An antibody Fv and its variants against an archaeal HemS/ChuX protein

The surface covered by this antibody consisted mainly of a loop and the helix that follows it, on an archaeal haemin-degrading HemS/ChuX domain-containing protein. It offered a mixture of hydrophobic side chains, charged groups and exposed backbone. All structures here were generated by a model, and every effect on binding was predicted from those structures rather than measured.

Target sequence: MLFDLLSDIVKIDDVLLIIKNNVAVSETRSNSLSIRQKEKWITIGDNDGPSHMHINSELITHAEFVEEQKPDLISFSIRFYDQNQERVIGAFFTKMYDLNNHLVVGRKKIYDDLNQKYGSKIKF

Starting Fv: VH: QITLKESGPTLVKPTQTLTLTCTFSGFSLSTSGVTVSWIRQPPGKALEWLALISQNDKKFNNPSLKSRLTVTKDTSKNQVVLTMTNMDPVDTATYYCARLQKGNALDYWGQGTLVTVSS VL: DIQMTQSPSSLSTSVGDRVTITCRASQGIYYQLAWYQQKPGKAPKLLIYETTKLQSGVASRFSGSGSGTDFTFTISSLQPEDVATYFCQQGYSYTLTFGQGTKLEIK

Here is the predicted structure of the unmutated complex.
């Protein structure tokens, strides 16, 4: 379930995979990234590539699809949480709007299709 | 009734700077969020996108030409201006301005102006 | 840059025939594909935007389909006034790119 969702996300271009803590934010764009799993560890990106991340699948307990109204636009994300309800990974969809701020229906369809496939709130 | 019209020199010498102006009628750049693009077409060849300026004044240039291109907007004159430096005979083309619409498609085009670059 | 490869480069067919032109993107463009008609000495005219949507004032014999990287433009029944060059264009990357064009002629 978790690996399948992350795999589907990584196949979509221009999604920002965000990991943050109190001191830093790391943003990795999904374009041209591989994904694989060995035991509990999910790896996104090639070890010898420009960046990669290792995700401990046992520590992510749930995820949700979030559409958040911002002043100028709606933000579309999939947010992953640990047992303490802390967001540990965010997948934020970019290029959801054209240069005139019209919603791009083709990208919205991709987001909505994933939401329908997995449900809006997901337990692992 | 929305129209766009390109204006500027039709003959330019090599190394000179080309300045083209796109003038809009039927809507106002000051009150409408609109994105404007410049495109050229060498005689008998494919269309080549040059640059654009978004409704939010963000500017994007064709990477192959980026240092040669400047696009600006003058809302008081309802105009968008393209400047292209160091003109060369290979830059001979018809130059168009066009409005971006949904999906970043180009829904209204000017009639185009042929710019010839020769000694 | 996203390359747009158009096929065929030219086509000669008869009035009333069905015409099909294809366009392939070098990467997924999420339905942000437009089709244009250009007659000699004229500016391009938008026919189709967002893959399938007909621009206002465009005849219903024109249609578009496709997804991902593979897109198709169709004229259901060719008319004499459809003699032109046809171009595809992607709008996904803000560095817009065009296909090389397909010249359509009547036998």
């Amino acid at each position: 379930m978790l690996f399948d969702l992350l795999s589907d996300i990584v196949k979509i271009d221009d999604v920002l995979l965000i990991i943050k803590n109190n001191v830093a934010v790391s943003e990795t764009r999904s374009n041209s990234l591989s994904i694989r799993q060995k035991e509990k560890w999910i790896t996104i990106g090639d070890n010898d590539g420009p960046s990669h991340m290792h995700i401990n699948s046992e520590l992510i307990t749930h995820a949700e699809f979030v559409e958040e109204q911002k002043p100028d636009l709606i933000s579309f994300s999939i947010r992953f949480y640990d047992q303490n309800q802390e967001r540990v990974i965010g997948a934020f969809f970019t290029k959801m709007y054209d240069l005139n701020n019209h919603l791009v229906v083709g990208r919205k369809k991709i987001y909505d299709d994933l939401n329908q496939k997995y449900g809006s709130k997901i337990k692992f | 009734q929305i129209t766009l019209k390109e204006s500027g020199p039709t003959l330019v010498k090599p190394t000179q700077t080309l300045t083209l102006t796109c003038t809009f009628s039927g809507f106002s750049l000051s009150t409408s969020g609109v994105t404007v693009s410049w495109i050229r077409q060498p005689p008998g060849k494919a269309l080549e996108w040059l640059a654009l300026i978004s409704q939010n004044d963000k500017k994007f240039n064709n990477p192959s030409l980026k240092s040669r291109l400047t696009v600006t907007k003058d809302t008081s004159k309802n105009q968008v201006v393209l400047t292209m430096t160091n003109m060369d005979p290979v830059d001979t083309a018809t130059y168009y301005c066009a409005r971006l619409q949904k999906g970043n498609a180009l829904d209204y085009w000017g009639q185009g102006t042929l710019v010839t670059v020769s000694s | 840059d996203i390359q747009m490869t158009q096929s065929p480069s030219s086509l000669s067919t008869s009035v009333g025939d069905r015409v099909t032109i294809t366009c392939r993107a070098s990467q997924g463009i999420y339905y942000q594909l437009a089709w244009y008609q250009q007659k000699p000495g004229k500016a391009p005219k938008l026919l189709i935007y967002e893959t399938t949507k007909l621009q206002s004032g465009v005849a219903s014999r024109f249609s578009g389909s496709g997804s991902g990287t593979d897109f198709t433009f169709t004229i259901s029944s060719l008319q004499p006034e459809d003699v032109a060059t046809y171009f595809c264009q992607q709008g996904y990357s803000y560095t817009l790119t065009f296909g090389q064009g397909t010249k359509l002629e009547i036998k």

Residues are numbered sequentially along each chain, without an antibody numbering scheme, and those of the binder are marked heavy or light.

In the starting design, heavy Leu52, Phe60 and Asn104 and light Tyr94 gathered around target Leu99. Heavy Thr35, Gln55 and Leu100 were hydrogen-bonded to target Asn100. Light Tyr30 and Tyr31 lay against the helix, while light Tyr92 reached target Asp14, Lys95 and Arg107. Each candidate was compared with its parent, the best design up to that point, and its mutations were carried forward only if it ranked higher.

The first candidate combined heavy L52G and heavy L100G, and it ranked far lower than the start. Heavy Leu52, in CDR-H2, had rested against target Leu99, and heavy Leu100, in CDR-H3, had bonded to target Asn100 through its backbone. The variant could not be placed reliably on the target, so its contacts were unknown. Glycine removes hydrophobic surface and loosens the backbone, which could have mattered at either site.

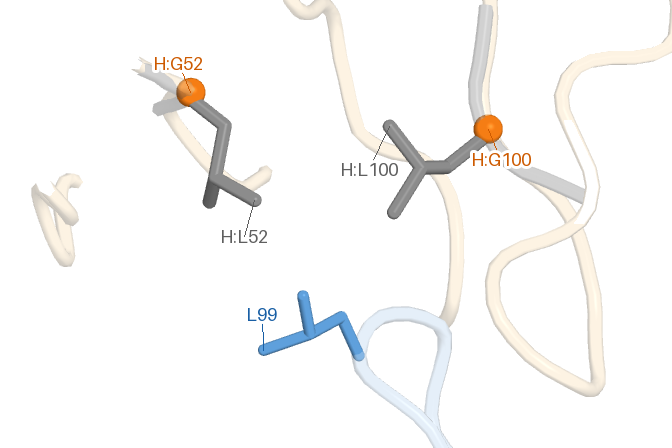
Heavy L52G and L100G are laid onto the parent's pose near target Leu99, with old side chains in gray, new ones in orange and the target in blue. Dashes in these pictures mark polar contacts in a single prediction; a bond that most other predictions lack is treated as absent in the text.

Heavy L100Y alone was strongly favored by the calculation. The tyrosine kept the backbone hydrogen bond to target Asn100 and added packing against target Leu99, plausibly burying that hydrophobic side chain more fully. Elsewhere, light Glu50 met target Val105 and the backbone of light Tyr92 bonded to target Lys95, while heavy Gln55 lost its bond to the target Asn100 backbone and heavy Phe60 left target Leu99. This candidate became the parent.

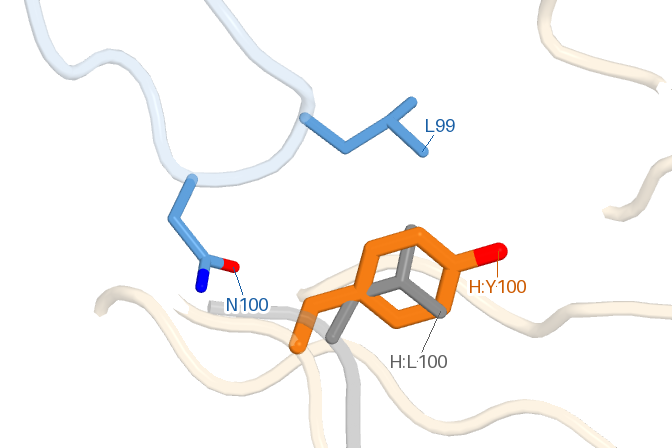
Heavy L100Y is shown with target Leu99 and Asn100.

With light E50F, in CDR-L2, predicted binding was much weaker. The glutamate had touched target Val105, and a hydrophobic ring might seem a natural partner for valine. However, no dependable complex emerged. The rigid ring may have been too bulky for the space, though there were no new contacts to confirm this.

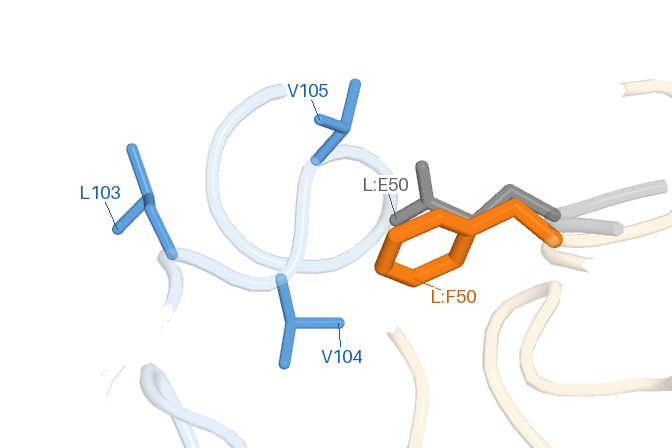
Light E50F is shown with target Leu103, Val104 and Val105.

Heavy Y100F together with light Y31S left the ranking essentially unchanged, and the parent stayed. Phenylalanine preserved both the packing on target Leu99 and the backbone bond to target Asn100, suggesting that the tyrosine hydroxyl contributed little. In CDR-L1, light Ser31 gave up the contact with target Gly106. Its neighbor, light Tyr30, moved from target Asp13 to lie against target Val104 and hydrogen-bond to target Arg107, which may have offset the loss.

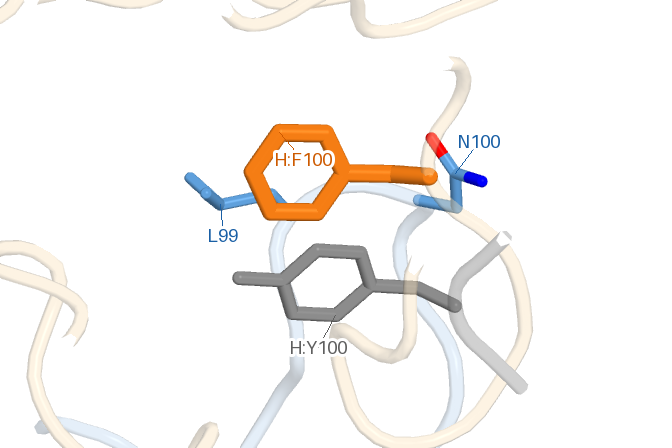
Heavy Y100F is shown with target Leu99 and Asn100.

A candidate carrying heavy K102Y and light Y31N ranked higher and became the parent. Heavy Tyr102, in CDR-H3, leaned on target His102 as the lysine had, but a flat ring can offer histidine a broader face than a flexible chain can. Light Asn31 had no lasting contact with the target, and light Tyr30 shifted just as it had beside serine. Since that shift had also occurred in a neutral candidate, heavy Tyr102 was a plausible contributor, but the two mutations were not separated.

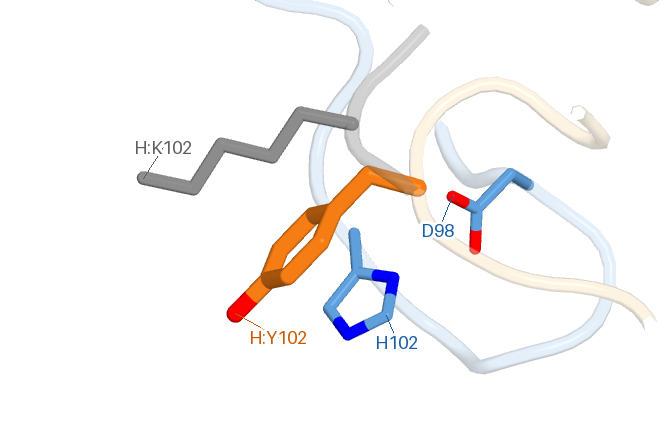
Heavy K102Y is shown with target Asp98 and His102.

The calculation strongly disfavored heavy N104A. This CDR-H3 asparagine had fitted against target Asp98 and Leu99 and hydrogen-bonded to the backbone of the latter. Alanine, lacking the amide, only grazed target Asp98. Heavy Gly103 also lost its bond to target Asp98, heavy Thr35 its packing on target Leu99, and light Tyr30 its contact with target Ile110. New contacts from heavy Phe60 and Tyr100 did not compensate, suggesting that the asparagine helped align the wider interface.

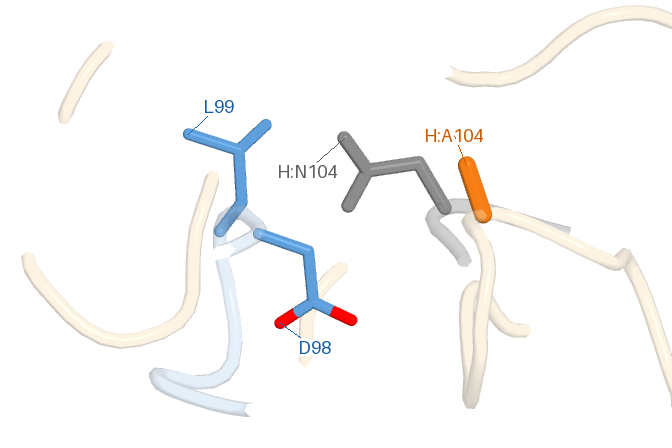
Heavy N104A is shown with target Asp98 and Leu99.

Pairing heavy Y100A with light S93E gave stronger predicted binding, and both mutations passed into the new parent. Heavy Ala100 lost the ring's contact with target Leu99 but kept the backbone bond to target Asn100. Meanwhile, heavy Phe60 returned to target Leu99 and heavy Gln101 gained a hydrogen bond to target Asn100. In CDR-L3, light Ser93 had only brushed target Lys95, whereas glutamate formed a salt bridge with it.

There were possible costs, since light Glu93 lay near target Asp14 and light Glu50 near target Asp98, all negatively charged. The salt bridge and rearranged heavy-chain contacts may have outweighed them, although neither mutation could be credited alone. A ring at heavy position 100 was evidently dispensable in this setting, perhaps because target Leu99 could be covered in more than one way.

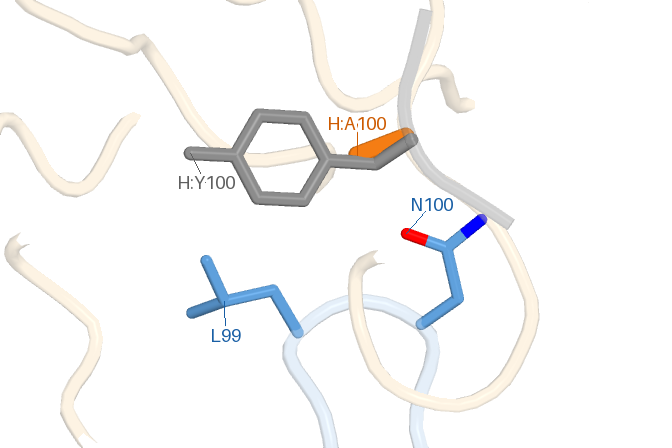
Heavy Y100A is shown with target Leu99 and Asn100.

Heavy Q101V with light Y94E ranked far below the parent. Valine could not supply the side-chain hydrogen bond that heavy Gln101 had made to target Asn100. In CDR-L3, light Tyr94 had bonded to the backbone of target Tyr97 while covering target Leu99, and a charged glutamate seemed poorly suited to that hydrophobic neighbor. The modelled complex was too uncertain to show which loss mattered more.

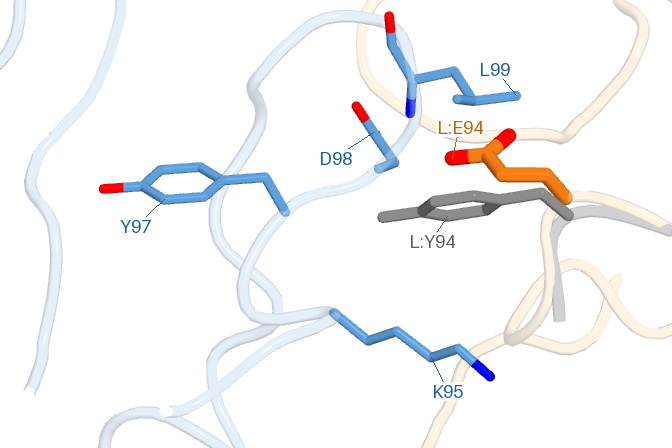
Light Y94E is laid onto the parent's pose beside target Lys95, Tyr97, Asp98 and Leu99.

For heavy Y102H plus light Y30W, predicted binding was far weaker. Heavy Tyr102 had rested on target His102, and light Tyr30 had nestled among target Val104, Gly106, Arg107 and Ile110, hydrogen-bonding to the arginine. Both replacements were aromatic, yet no trustworthy pose resulted. Tryptophan is larger and lacks the hydroxyl, while histidine is smaller and more polar, so either could have spoiled the fit.

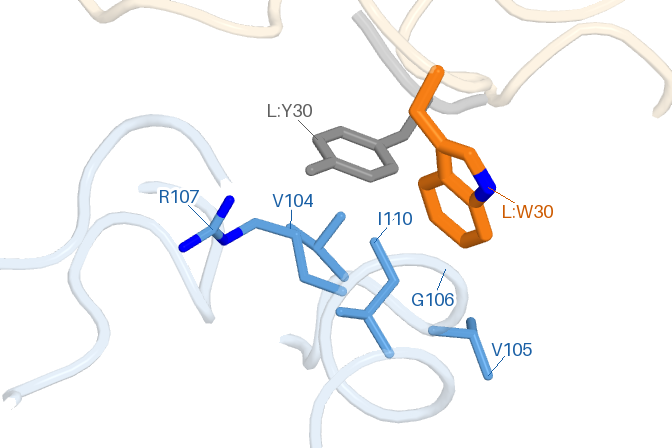
Light Y30W is laid onto the parent's pose beside target Val104, Val105, Gly106, Arg107 and Ile110.

The combination of heavy T35G and heavy Q55S was heavily disfavored by the calculation. Heavy Thr35, in CDR-H1, had packed against target Leu99 and hydrogen-bonded to its backbone and to target Asn100. Heavy Gln55, in CDR-H2, had lain against that same asparagine. The variant's placement was unresolved, but glycine removed threonine's methyl and hydroxyl groups, and serine may have been too short to stand in for glutamine.

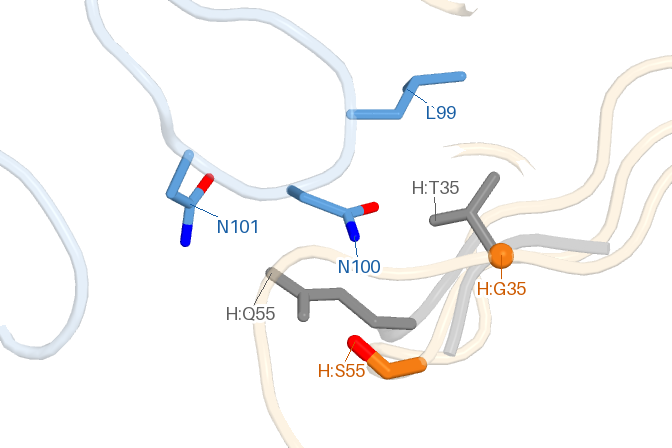
Heavy T35G and Q55S are laid onto the parent's pose beside target Leu99, Asn100 and Asn101.

Heavy G103D and light Y94L together ranked much lower. The backbone of heavy Gly103, in CDR-H3, had bonded to target Asp98, so an aspartate there risked both crowding and charge repulsion. Leucine at light position 94 remained hydrophobic but had no hydroxyl for the backbone of target Tyr97. Without a reliable structure, both explanations remained inferences.

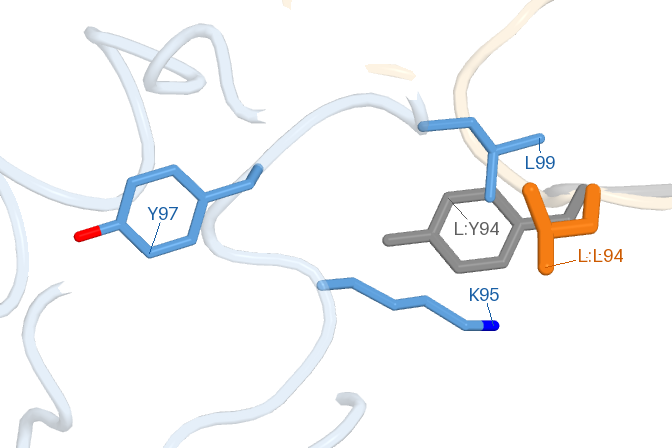
Light Y94L is laid onto the parent's pose beside target Lys95, Tyr97 and Leu99.

When heavy Y102N was joined by light Y92F, predicted binding weakened sharply. Light Tyr92, in CDR-L3, had packed against target Asp14, Lys95 and Arg107 and hydrogen-bonded to the aspartate and arginine. A hydroxyl can both donate and accept such bonds, and phenylalanine has none. Asparagine also removed the ring facing target His102, and the model settled on no convincing arrangement that might distinguish these effects.

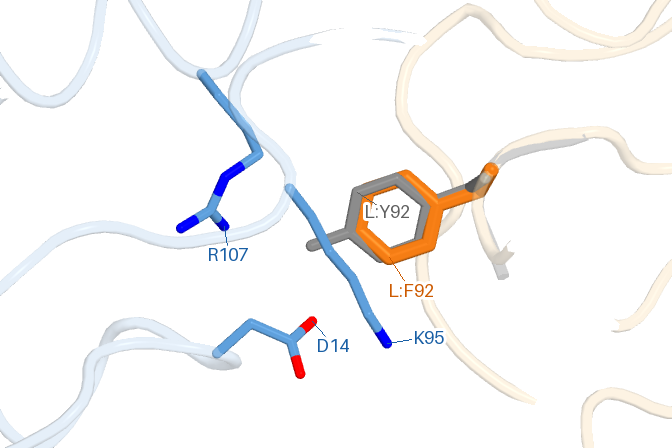
Light Y92F is laid onto the parent's pose beside target Asp14, Lys95 and Arg107.

Heavy Q55S paired with heavy Y102P fell far down the ranking. The original side chains had touched target Asn100 and His102, respectively, and the new contacts could not be established. Proline restricts the backbone and might have distorted CDR-H3, although shortening heavy Gln55 could also have contributed.

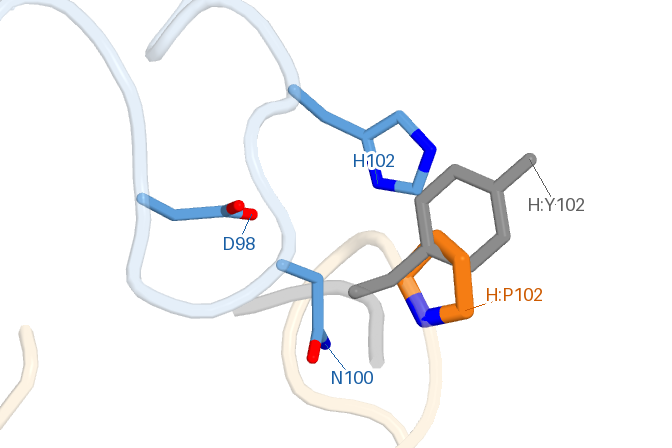
Heavy Y102P is shown with target Asp98, Asn100 and His102.

Heavy Q55S with light Y94D was strongly disfavored by the calculation. Besides shortening the side chain next to target Asn100, this candidate put a small acid where a ring had covered target Leu99 and reached the backbone of target Tyr97. No credible pose was found. Heavy Q55S had appeared only alongside other mutations, so its own cost was unknown.

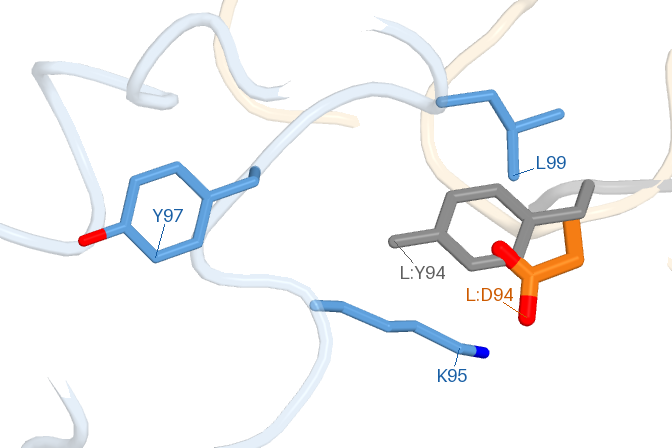
Light Y94D is laid onto the parent's pose beside target Lys95, Tyr97 and Leu99.

The single mutation light Q32I, in CDR-L1, ranked lower than the parent. Isoleucine touched target Val104 as glutamine had, but light Tyr30 swung back to target Asp13, giving up its packing on target Val104 and its bond to target Arg107. Heavy Asn104 also lost its packing on target Asp98. The branched side chain may have preserved its own contact while disturbing those around it.

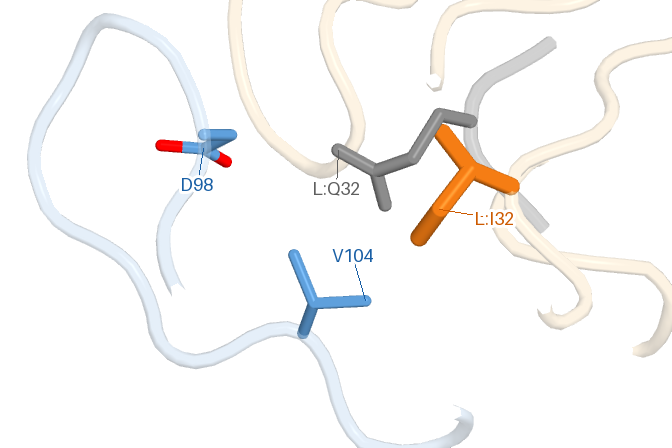
Light Q32I is shown with target Asp98 and Val104.

Heavy Y102L on its own gave weaker predicted binding. Leucine still met target His102, and light Glu50 no longer sat near the like charge of target Asp98, so the contacts alone did not explain the decline. A reasonable inference was that tyrosine's flat ring matched the histidine better than a branched aliphatic group did.

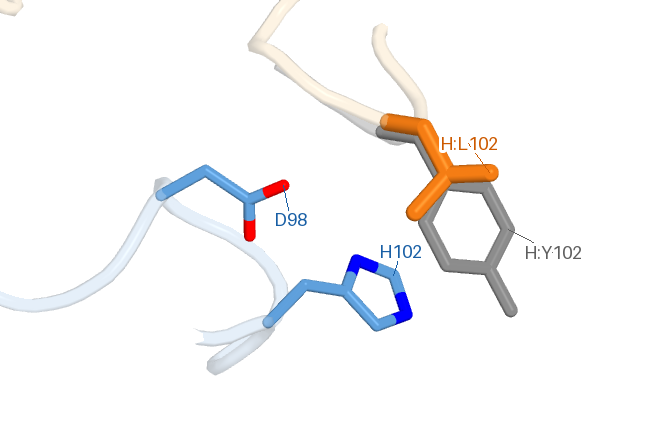
Heavy Y102L is shown with target Asp98 and His102.

A candidate with heavy T35S and heavy G103Y ranked far lower. Serine kept a hydroxyl but lacked the methyl group of the threonine that had touched target Leu99. Tyrosine added a large ring where glycine's backbone had approached target Asp98. Crowding was plausible, but the complex could not be modelled with confidence and neither mutation was isolated.

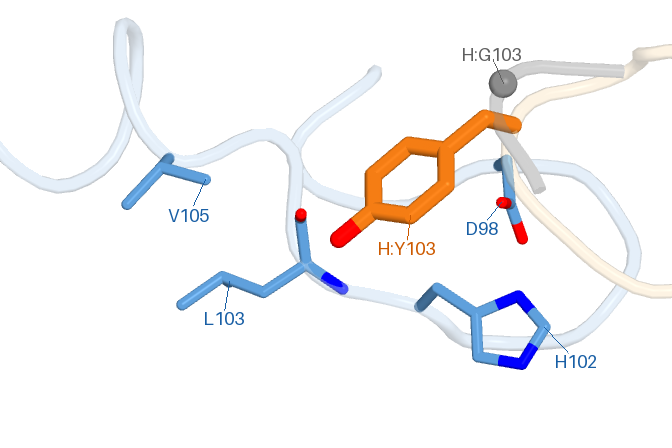
Heavy G103Y is laid onto the parent's pose beside target Asp98, His102, Leu103 and Val105.

The best design overall was the candidate that introduced heavy Y100A and light S93E. Relative to the start it carried heavy L100A, heavy K102Y, light Y31N and light S93E. It ranked far higher than the start, and its interface was predicted with confidence.

Final Fv: VH: QITLKESGPTLVKPTQTLTLTCTFSGFSLSTSGVTVSWIRQPPGKALEWLALISQNDKKFNNPSLKSRLTVTKDTSKNQVVLTMTNMDPVDTATYYCARAQYGNALDYWGQGTLVTVSS VL: DIQMTQSPSSLSTSVGDRVTITCRASQGIYNQLAWYQQKPGKAPKLLIYETTKLQSGVASRFSGSGSGTDFTFTISSLQPEDVATYFCQQGYEYTLTFGQGTKLEIK

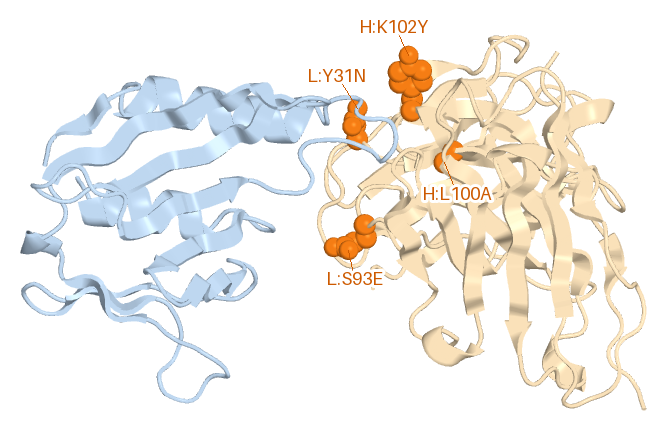
The whole final complex is shown with the target in pale blue, the binder in pale orange and the side chains that differ from the start as orange spheres.

Taken together, the predictions favored a binder that enclosed target Leu99 and hydrogen-bonded to the loop around it. Heavy Thr35, Leu52, Ser54, Phe60 and Asn104 and light Tyr94 formed that enclosure, with the clearest single-mutation evidence supporting the small amide of heavy Asn104. Target Asn100 was met by polar side chains at heavy positions 35, 55 and 101 and by the backbone at heavy position 100, where either an aromatic ring or alanine served, depending on the accompanying residues.

Around this center, the calculation preferred tyrosine to leucine at heavy position 102, glutamine to isoleucine at light position 32, and glutamate to phenylalanine at light position 50. The best design also set light Glu93 against target Lys95, kept heavy Gly103 beside target Asp98, and used tyrosines at light positions 30, 92 and 94 to combine packing with hydrogen bonding. The predictions argued against replacing those tyrosines, adding bulk or negative charge at heavy position 103, or trimming the side chains at heavy positions 35 and 52, although these cautions rested on paired mutations.